# Nanobody Contacts with an Lcl C-Terminal Domain-Containing Protein

The target is the Lcl C-terminal domain-containing protein from uncultured Sulfurovum sp.

Target sequence: MIGMSSFINASSFSRANGVVNDSSTNLEWQDDYTDNNNMIKETTWENAIDYCETLTLDTKNDWRLPNLNELTSLVDDTKHNPSLNSLFENTNSNNYWSSTSPSDTNEDAWIVNFYYGFQDGNDKSFNSYVRCVRAGQ

Starting nanobody, numbered sequentially along the chain: QVQLQESGGGLVEAGGSLRLSCLGSGLTDSQPYEGWFRQAPGKEREFVASIDPEPFTWNYADSVKGRFTISRDNAKNTVYLQMSSLKPEDTAVYYCAGWLLRGPIVWGQGTQVTVSS

In silico complex, binder last:
Amino acid sequence: MIGMSSFINASSFSRANGVVNDSSTNLEWQDDYTDNNNMIKETTWENAIDYCETLTLDTKNDWRLPNLNELTSLVDDTKHNPSLNSLFENTNSNNYWSSTSPSDTNEDAWIVNFYYGFQDGNDKSFNSYVRCVRAGQ
Amino acid sequence: QVQLQESGGGLVEAGGSLRLSCLGSGLTDSQPYEGWFRQAPGKEREFVASIDPEPFTWNYADSVKGRFTISRDNAKNTVYLQMSSLKPEDTAVYYCAGWLLRGPIVWGQGTQVTVSS
């Protein structure tokens, strides 16, 4: 009884070279922070933008801060603390910056909380965590 | 249009008890996550307790396990936080919250709890 298992549909993630590929969205995600003393980058929103734009990882240099929809796509509705696929080796259950700002203020940017998988607005001057993204292939 | 309103905060001596209430409106067809967070002066807002909808599960921060109990009265559309054995470090503004997975969280306005030694 093989080949029609729900397991095939449950995993679109693969990990290699400090990068997690998600074939369901055709996105690649940073999962190597050796550039930051093996700690997930935590910084202000503007510095998060700059960090991703200057990142070189897996010989690629087209990394960027994810928008809200992209970042939200990482939320694993079967988990919490963190609500993130277990293939990620660099994890914490904290707020992560998106590049998206709410339409009603330019002082905030959207975050995703990976403890419970919700979205919130956060002041751009506060610190939040960073996971850079790029288009796959 | 979800609106959340907290009540029940106040001043209490260490070892005392309080019950916070969160009256919600507008969530009819979905079963949201419902919870309590708190924020002490100069600190980040932190998780306290939640009721998860699927499966129904009650979760607590380690700092409050055994002392706080979250519950819901469906007829009153109200979530409660029963706090007992209160400590000065429980002093904070308490916020109720509701959210759907992958959606924006909704916060109440907050109610102050102050625990005196």
């Amino acid at each position: 009884m093989i080949g029609m298992s729900s397991f095939i549909n449950a995993s679109s993630f693969s990990r290699a070279n400090g990068v997690v590929n998600d074939s369901s969205t055709n996105l690649e995600w940073q999962d190597d922070y050796t550039d930051n003393n093996n700690m997930i980058k935590e910084t202000t929103w503007e510095n998060a933008i700059d960090y991703c734009e200057t990142l070189t990882l897996d010989t690629k240099n087209d990394w960027r801060l994810p928008n809200l929809n992209e970042l939200t796509s990482l939320v694993d509705d079967t988990k919490h603390n963190p609500s993130l696929n277990s293939l990620f080796e660099n994890t914490n259950s904290n707020n992560y910056w998106s590049s998206t700002s709410p339409s009603d203020t330019n002082e905030d940017a959207w975050i995703v909380n990976f403890y419970y998988g919700f979205q919130d607005g956060n002041d751009k001057s506060f610190n939040s965590y960073v996971r850079c993204v790029r288009a796959g292939q | 249009q979800v609106q959340l309103q907290e009540s029940g905060g106040g001043l209490v001596e260490a070892g005392g008890s309080l019950r916070l209430s969160c009256l919600g409106s507008g969530l009819t067809d979905s079963q949201p996550y419902e919870g309590w967070f708190r924020q002490a002066p100069g600190k980040e807002r932190e998780f306290v307790a939640s009721i998860d909808p699927e499966p129904f599960t009650w979760n607590y921060a380690d700092s409050v396990k055994g002392r706080f109990t979250i519950s819901r009265d469906n007829a009153k559309n109200t979530v409660y936080l029963q706090m007992s054995s209160l400590k000065p470090e429980d002093t904070a503004v308490y916020y109720c919250a509701g959210w759907l997975l992958r959606g924006p969280i909704v916060w109440g306005q907050g109610t102050q709890v102050t625990v005196s030694s």

No experiment stands behind the structures or binding outcomes described here; all are computed predictions.

## CDR3 along the target strand

In the first round, when R102S is introduced, the predicted complex is weaker. In the parent sequence, binder Arg102 rests against target Thr72 and Val75 and hydrogen-bonds to the backbone of Val75. Serine keeps the main-chain hydrogen bonds to target Gly117 and Gln119 but loses the other contacts, which suggests that the reach of arginine adds to what the backbone provides. The edit is dropped.

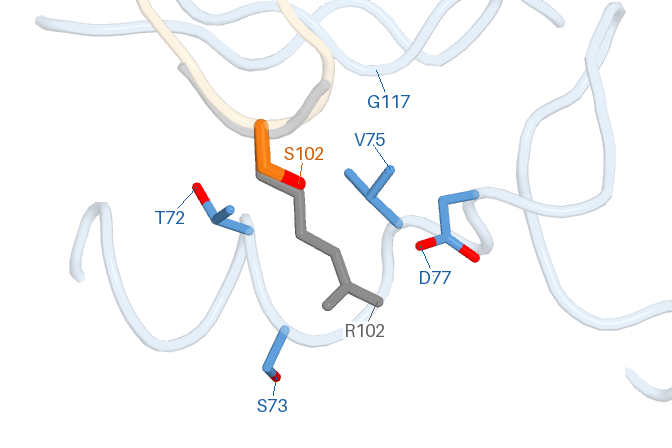
R102S near target Thr72, Val75 and Gly117, with the old side chain in gray, the new one in orange and target residues in blue. Only one of the repeated predictions is pictured each time, with dashes for its possible hydrogen bonds; a bond that most other predictions lack is treated as absent in the text.

In the second round, R102T makes predicted binding far weaker. The variant cannot be placed reliably on the target, so even the backbone bonds that serine retains are in doubt. Threonine lacks the length of arginine, and its branch next to the main chain may also crowd the loop. Arginine stays.

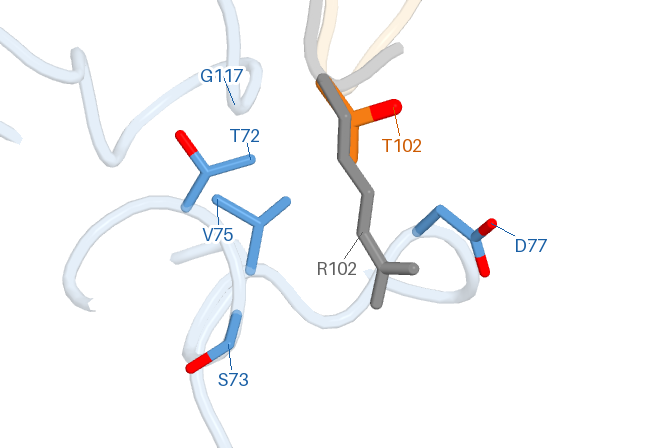
R102T beside target Thr72, Val75 and Asp77.

For I105Y, in the third round, there is reason to expect far weaker binding. Binder Ile105 lies against target Phe118 and Asp120 while its backbone pairs with that of target Gln119. No dependable arrangement emerges with tyrosine, whose ring may be too large to fit without disturbing that pairing. The parent sequence is kept.

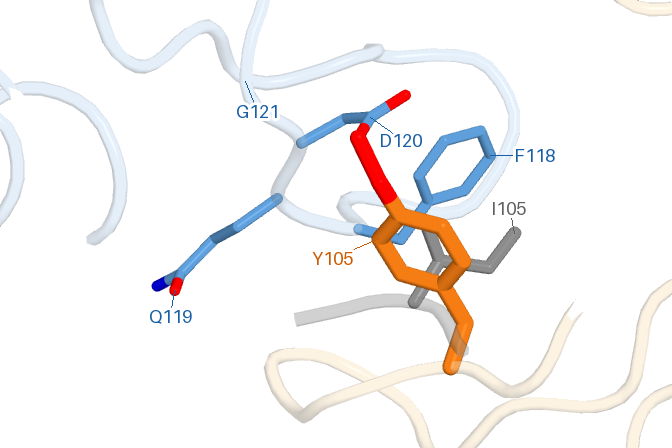
I105Y beside target Phe118, Gln119 and Asp120.

The fourth round combines R102D, G103R and P104A, and the calculations indicate that they disfavor complex formation. In the parent sequence, Gly103 makes a backbone hydrogen bond with target Gln119 and Pro104 leans on target Trp110; the variant's contacts are uncertain. Aspartate could be repelled by nearby target Asp77, and alanine gives up the rigid proline ring, but the effects cannot be separated. None is retained.

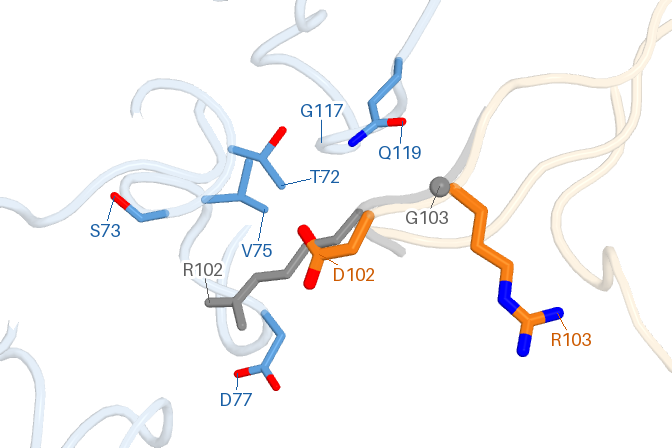
R102D and G103R near target Val75, Asp77 and Gln119.

## CDR2 and CDR3 around target Tyr116 and Phe118

The edit in the fifth round is D52I, and the binder's modelled hold is about the same. Asp52, in CDR2, only grazes target His80 and Tyr116, whereas isoleucine settles against Tyr116. Binder Arg102 also gains a salt bridge to target Asp77. The contacts do not explain why these additions bring no clear benefit, and aspartate remains.

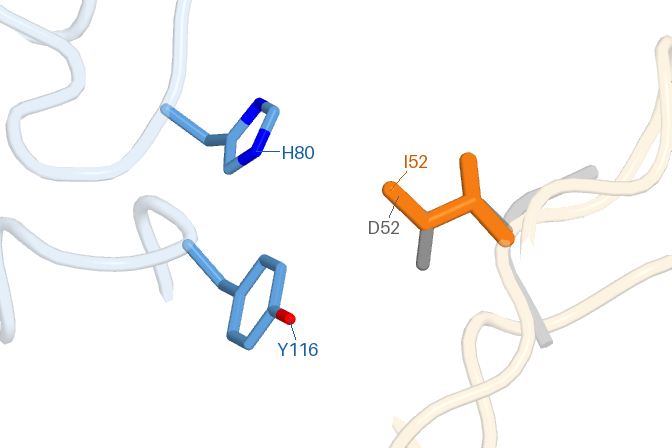
D52I beside target His80 and Tyr116.

In the sixth round, D52S, P104V and I105A together are predicted to bind worse than the parent sequence. Two of the edits replace residues that cover target Trp110 and Phe118, and the variant has no well-defined position on the target. Lost nonpolar contact with alanine is one plausible cause, although no edit is isolated. All three are discarded.

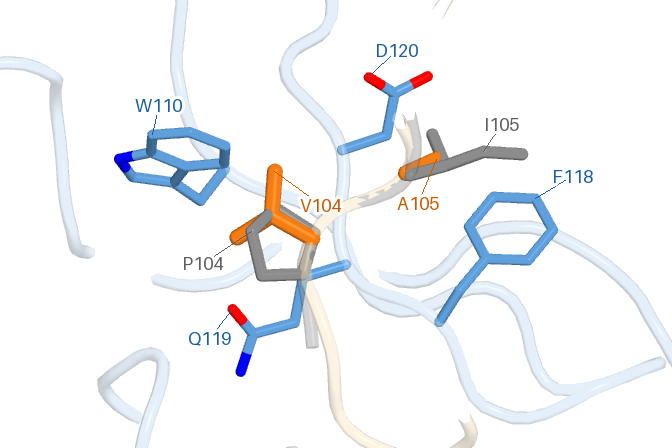
I105A and P104V near target Trp110, Phe118 and Asp120.

When L101V, G103M and I105F are introduced in the seventh round, the computed complex is weaker. Binder Leu101 originally touches target Asp77 and Gly117, and the new contacts cannot be assigned with confidence. Phenylalanine at 105 may share the difficulty inferred for tyrosine, though either accompanying edit could contribute. The parent sequence stands.

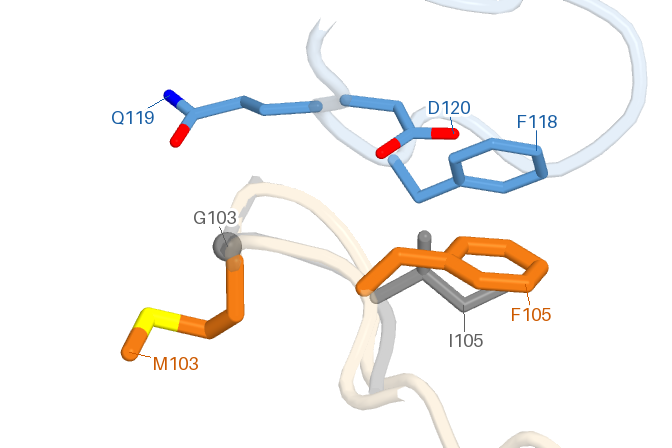
I105F and G103M along target Phe118, Gln119 and Asp120.

In the eighth round, W99S makes modelled binding far weaker. Binder Trp99 spans two aromatic target residues, Tyr116 and Phe118. The serine variant yields no trustworthy complex, probably because so small and polar a side chain cannot cover those rings. Tryptophan is kept.

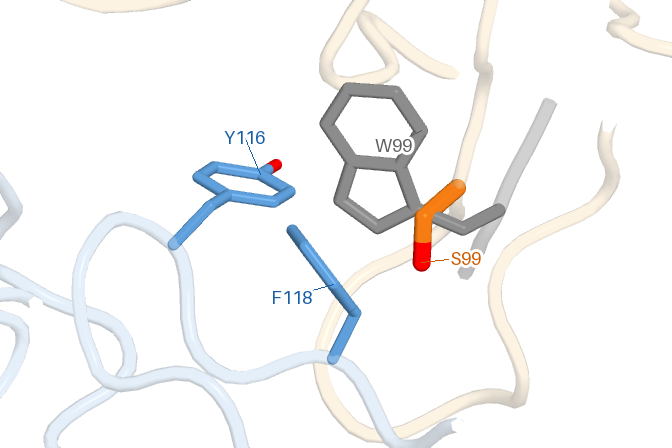
W99S facing target Tyr116 and Phe118.

The ninth round brings S50T, D52T and R102T, and there is reason to expect weaker binding. Binder Ser50 hydrogen-bonds to target Tyr116 in the parent sequence, but the variant's placement is too uncertain to show whether threonine does the same. R102T, already unfavorable alone, is the likeliest cause. The set is not carried forward.

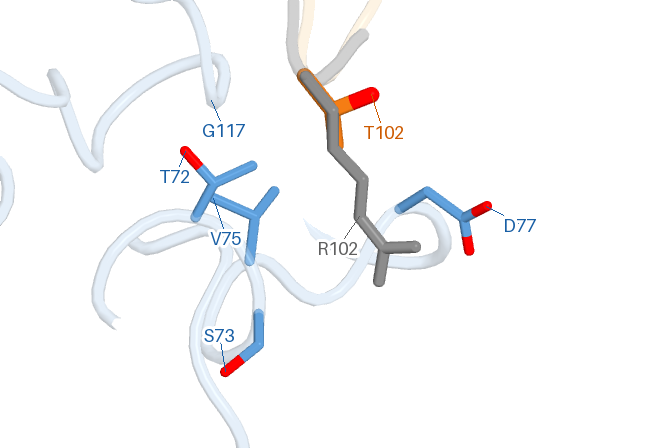
R102T near target Thr72, Val75 and Gly117.

## The middle of CDR3 and its flanks

For R102V, in the tenth round, the calculations indicate that complex formation is strongly disfavored. No reliable bound structure results. Valine branches like threonine and cannot supply the side-chain hydrogen bond to target Val75. Both branched residues fare worse than serine as single edits, suggesting a cost of shape on top of lost reach. Arg102 remains in the binder.

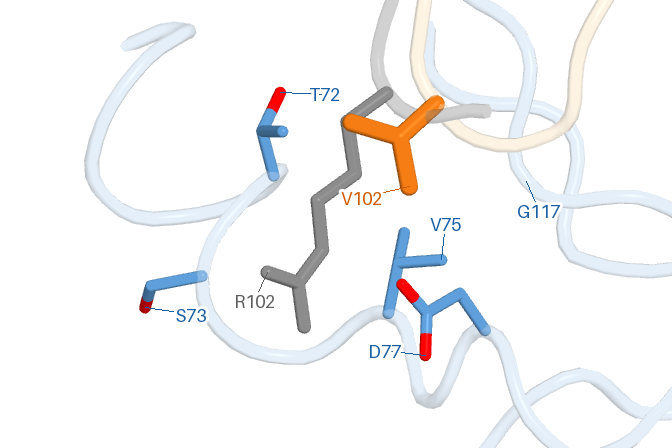
R102V beside target Thr72, Val75 and Asp77.

The edit in the eleventh round is G103L, and the predicted hold on the target is tighter. Leucine preserves the backbone hydrogen bond with target Gln119, while neighbouring binder Arg102 gains a salt bridge to target Asp77. Leucine adds no steady contact of its own, so it may act by restricting a loop that glycine leaves flexible. The salt bridge is unlikely to be the whole explanation, since it also appears with the neutral D52I. G103L enters the parent sequence.

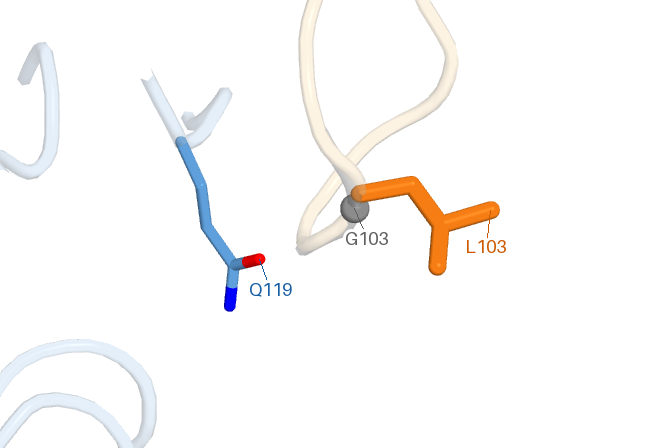
G103L beside target Gln119.

In the twelfth round, R102T, P104G and I105A are computed to bind far worse than this new parent sequence. They remove the charge that pairs with target Asp77, the proline now lying against target Trp110 and Gln119, and most of the side chain that meets target Phe118. The variant's binding geometry is unresolved, and R102T alone could account for the decline. The edits are dropped.

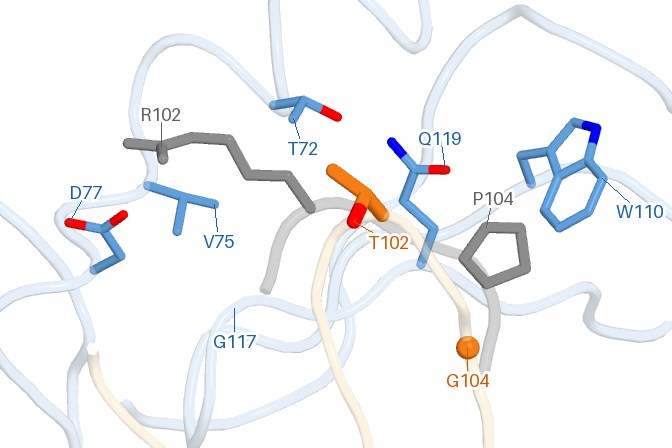
R102T and P104G near target Asp77, Trp110 and Gln119.

When W99I, P104H and I105R are introduced in the thirteenth round, the predicted complex is far weaker. All three original residues touch aromatic side chains of the target, and their replacements cannot be located reliably. A long, charged arginine may suit the site beside target Phe118 poorly, even with Asp120 nearby, but this round cannot assign blame. The parent sequence is unchanged.

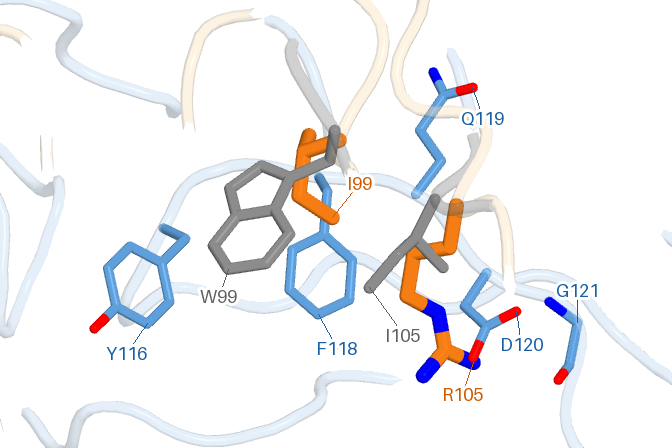
I105R and W99I near target Tyr116, Phe118 and Asp120, with the variant laid onto the pose of the parent sequence.

## The start of CDR3, with CDR2

In the fourteenth round, L101P makes predicted binding far stronger. Proline keeps the contact with target Asp77 but loses the one with Gly117, and binder Phe47 no longer rests on target Tyr116. The contacts therefore do not explain the gain. Proline restricts backbone rotation and may hold CDR3 in a shape ready to pair with the target strand. L101P joins G103L in the parent sequence.

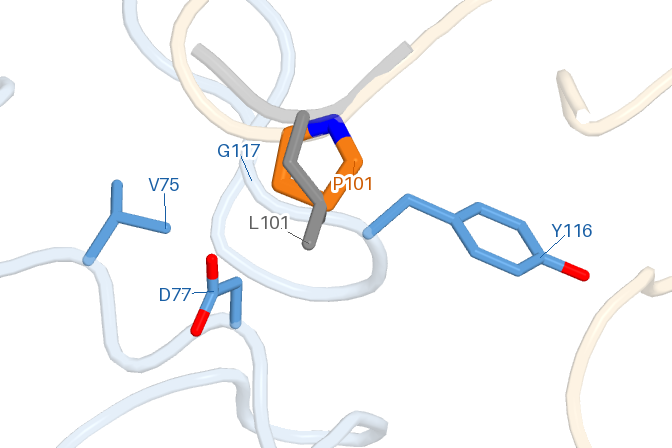
L101P among target Val75, Asp77, Tyr116 and Gly117.

With P101I, in the fifteenth round, there is reason to expect weaker binding. Isoleucine touches target Asp77 just as proline does. Because leucine, isoleucine and proline all reach that residue, the advantage of proline more plausibly lies in backbone geometry. Proline is retained.

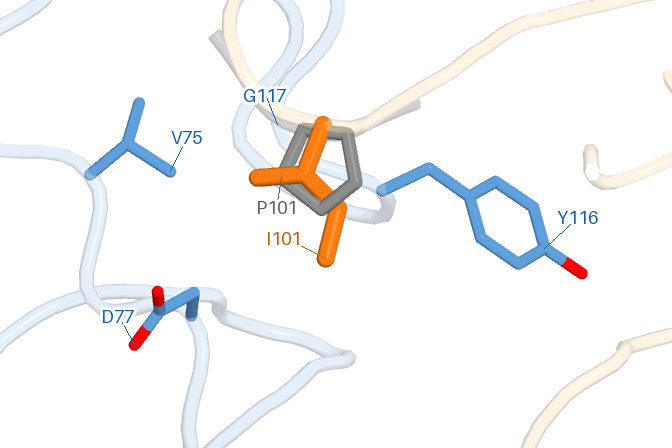
P101I near target Val75, Asp77 and Gly117.

The sixteenth round combines F56M, W99I and L100T, and the calculations indicate that they favor complex formation. Binder position 56 has no lasting target contact before or after. Isoleucine at 99 meets target Tyr116 and Phe118 as tryptophan does, and threonine at 100 brushes target Gly117 and Phe118, where leucine brushes only the latter. Elsewhere, binder Ser50 gains packing against target Tyr116, and binder Asp52 now touches and hydrogen-bonds to target His80. A smaller nonpolar residue at 99 may let CDR2 approach more closely, although no single edit can be credited. The result also suggests that W99I is not the main liability in the thirteenth round. All three edits are kept.

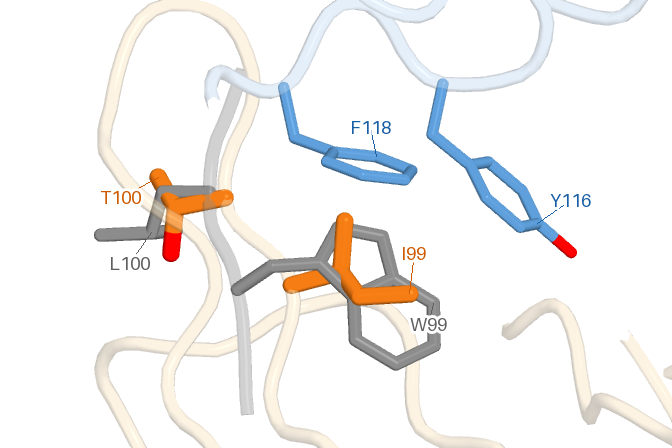
W99I and L100T beside target Tyr116 and Phe118.

## The whole interface

The best design carries F56M, W99I, L100T, L101P and G103L. It is predicted to bind far better than the starting nanobody, and its interface is modelled with confidence.

Final sequence: QVQLQESGGGLVEAGGSLRLSCLGSGLTDSQPYEGWFRQAPGKEREFVASIDPEPMTWNYADSVKGRFTISRDNAKNTVYLQMSSLKPEDTAVYYCAGITPRLPIVWGQGTQVTVSS

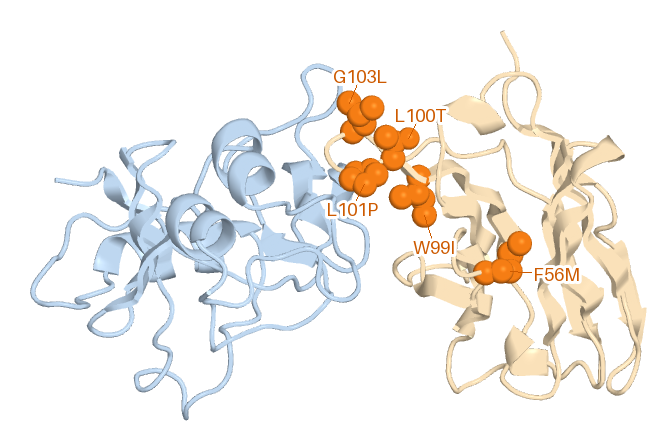
The final complex, with the target in pale blue, the binder in pale orange and the side chains that differ from the start as orange spheres.

The predictions favor a CDR3 whose backbone at positions 102, 103 and 105 hydrogen-bonds to target Gly117 and Gln119. Proline at binder position 101 and leucine at 103 improve this segment, perhaps by limiting its flexibility. Binder position 102 calls for the length and positive charge of arginine, which reaches target Thr72, Val75 and Asp77.

The target's aromatic residues are best served by nonpolar partners: isoleucine or tryptophan at binder position 99 for Tyr116 and Phe118, and isoleucine at 105 for Phe118. Binder Pro104 covers target Trp110, although its replacements are tested only in combinations. Around this core, binder Tyr33, Ser50, Asp52 and Asn59 surround target Tyr116, and binder Asp52, Glu44 and Trp107 hydrogen-bond to target His80, Asn122 and Asp120, respectively.

In the binder, the predictions disfavor short or branched replacements for Arg102, a small polar residue at 99, and tyrosine, perhaps any aromatic ring, at 105.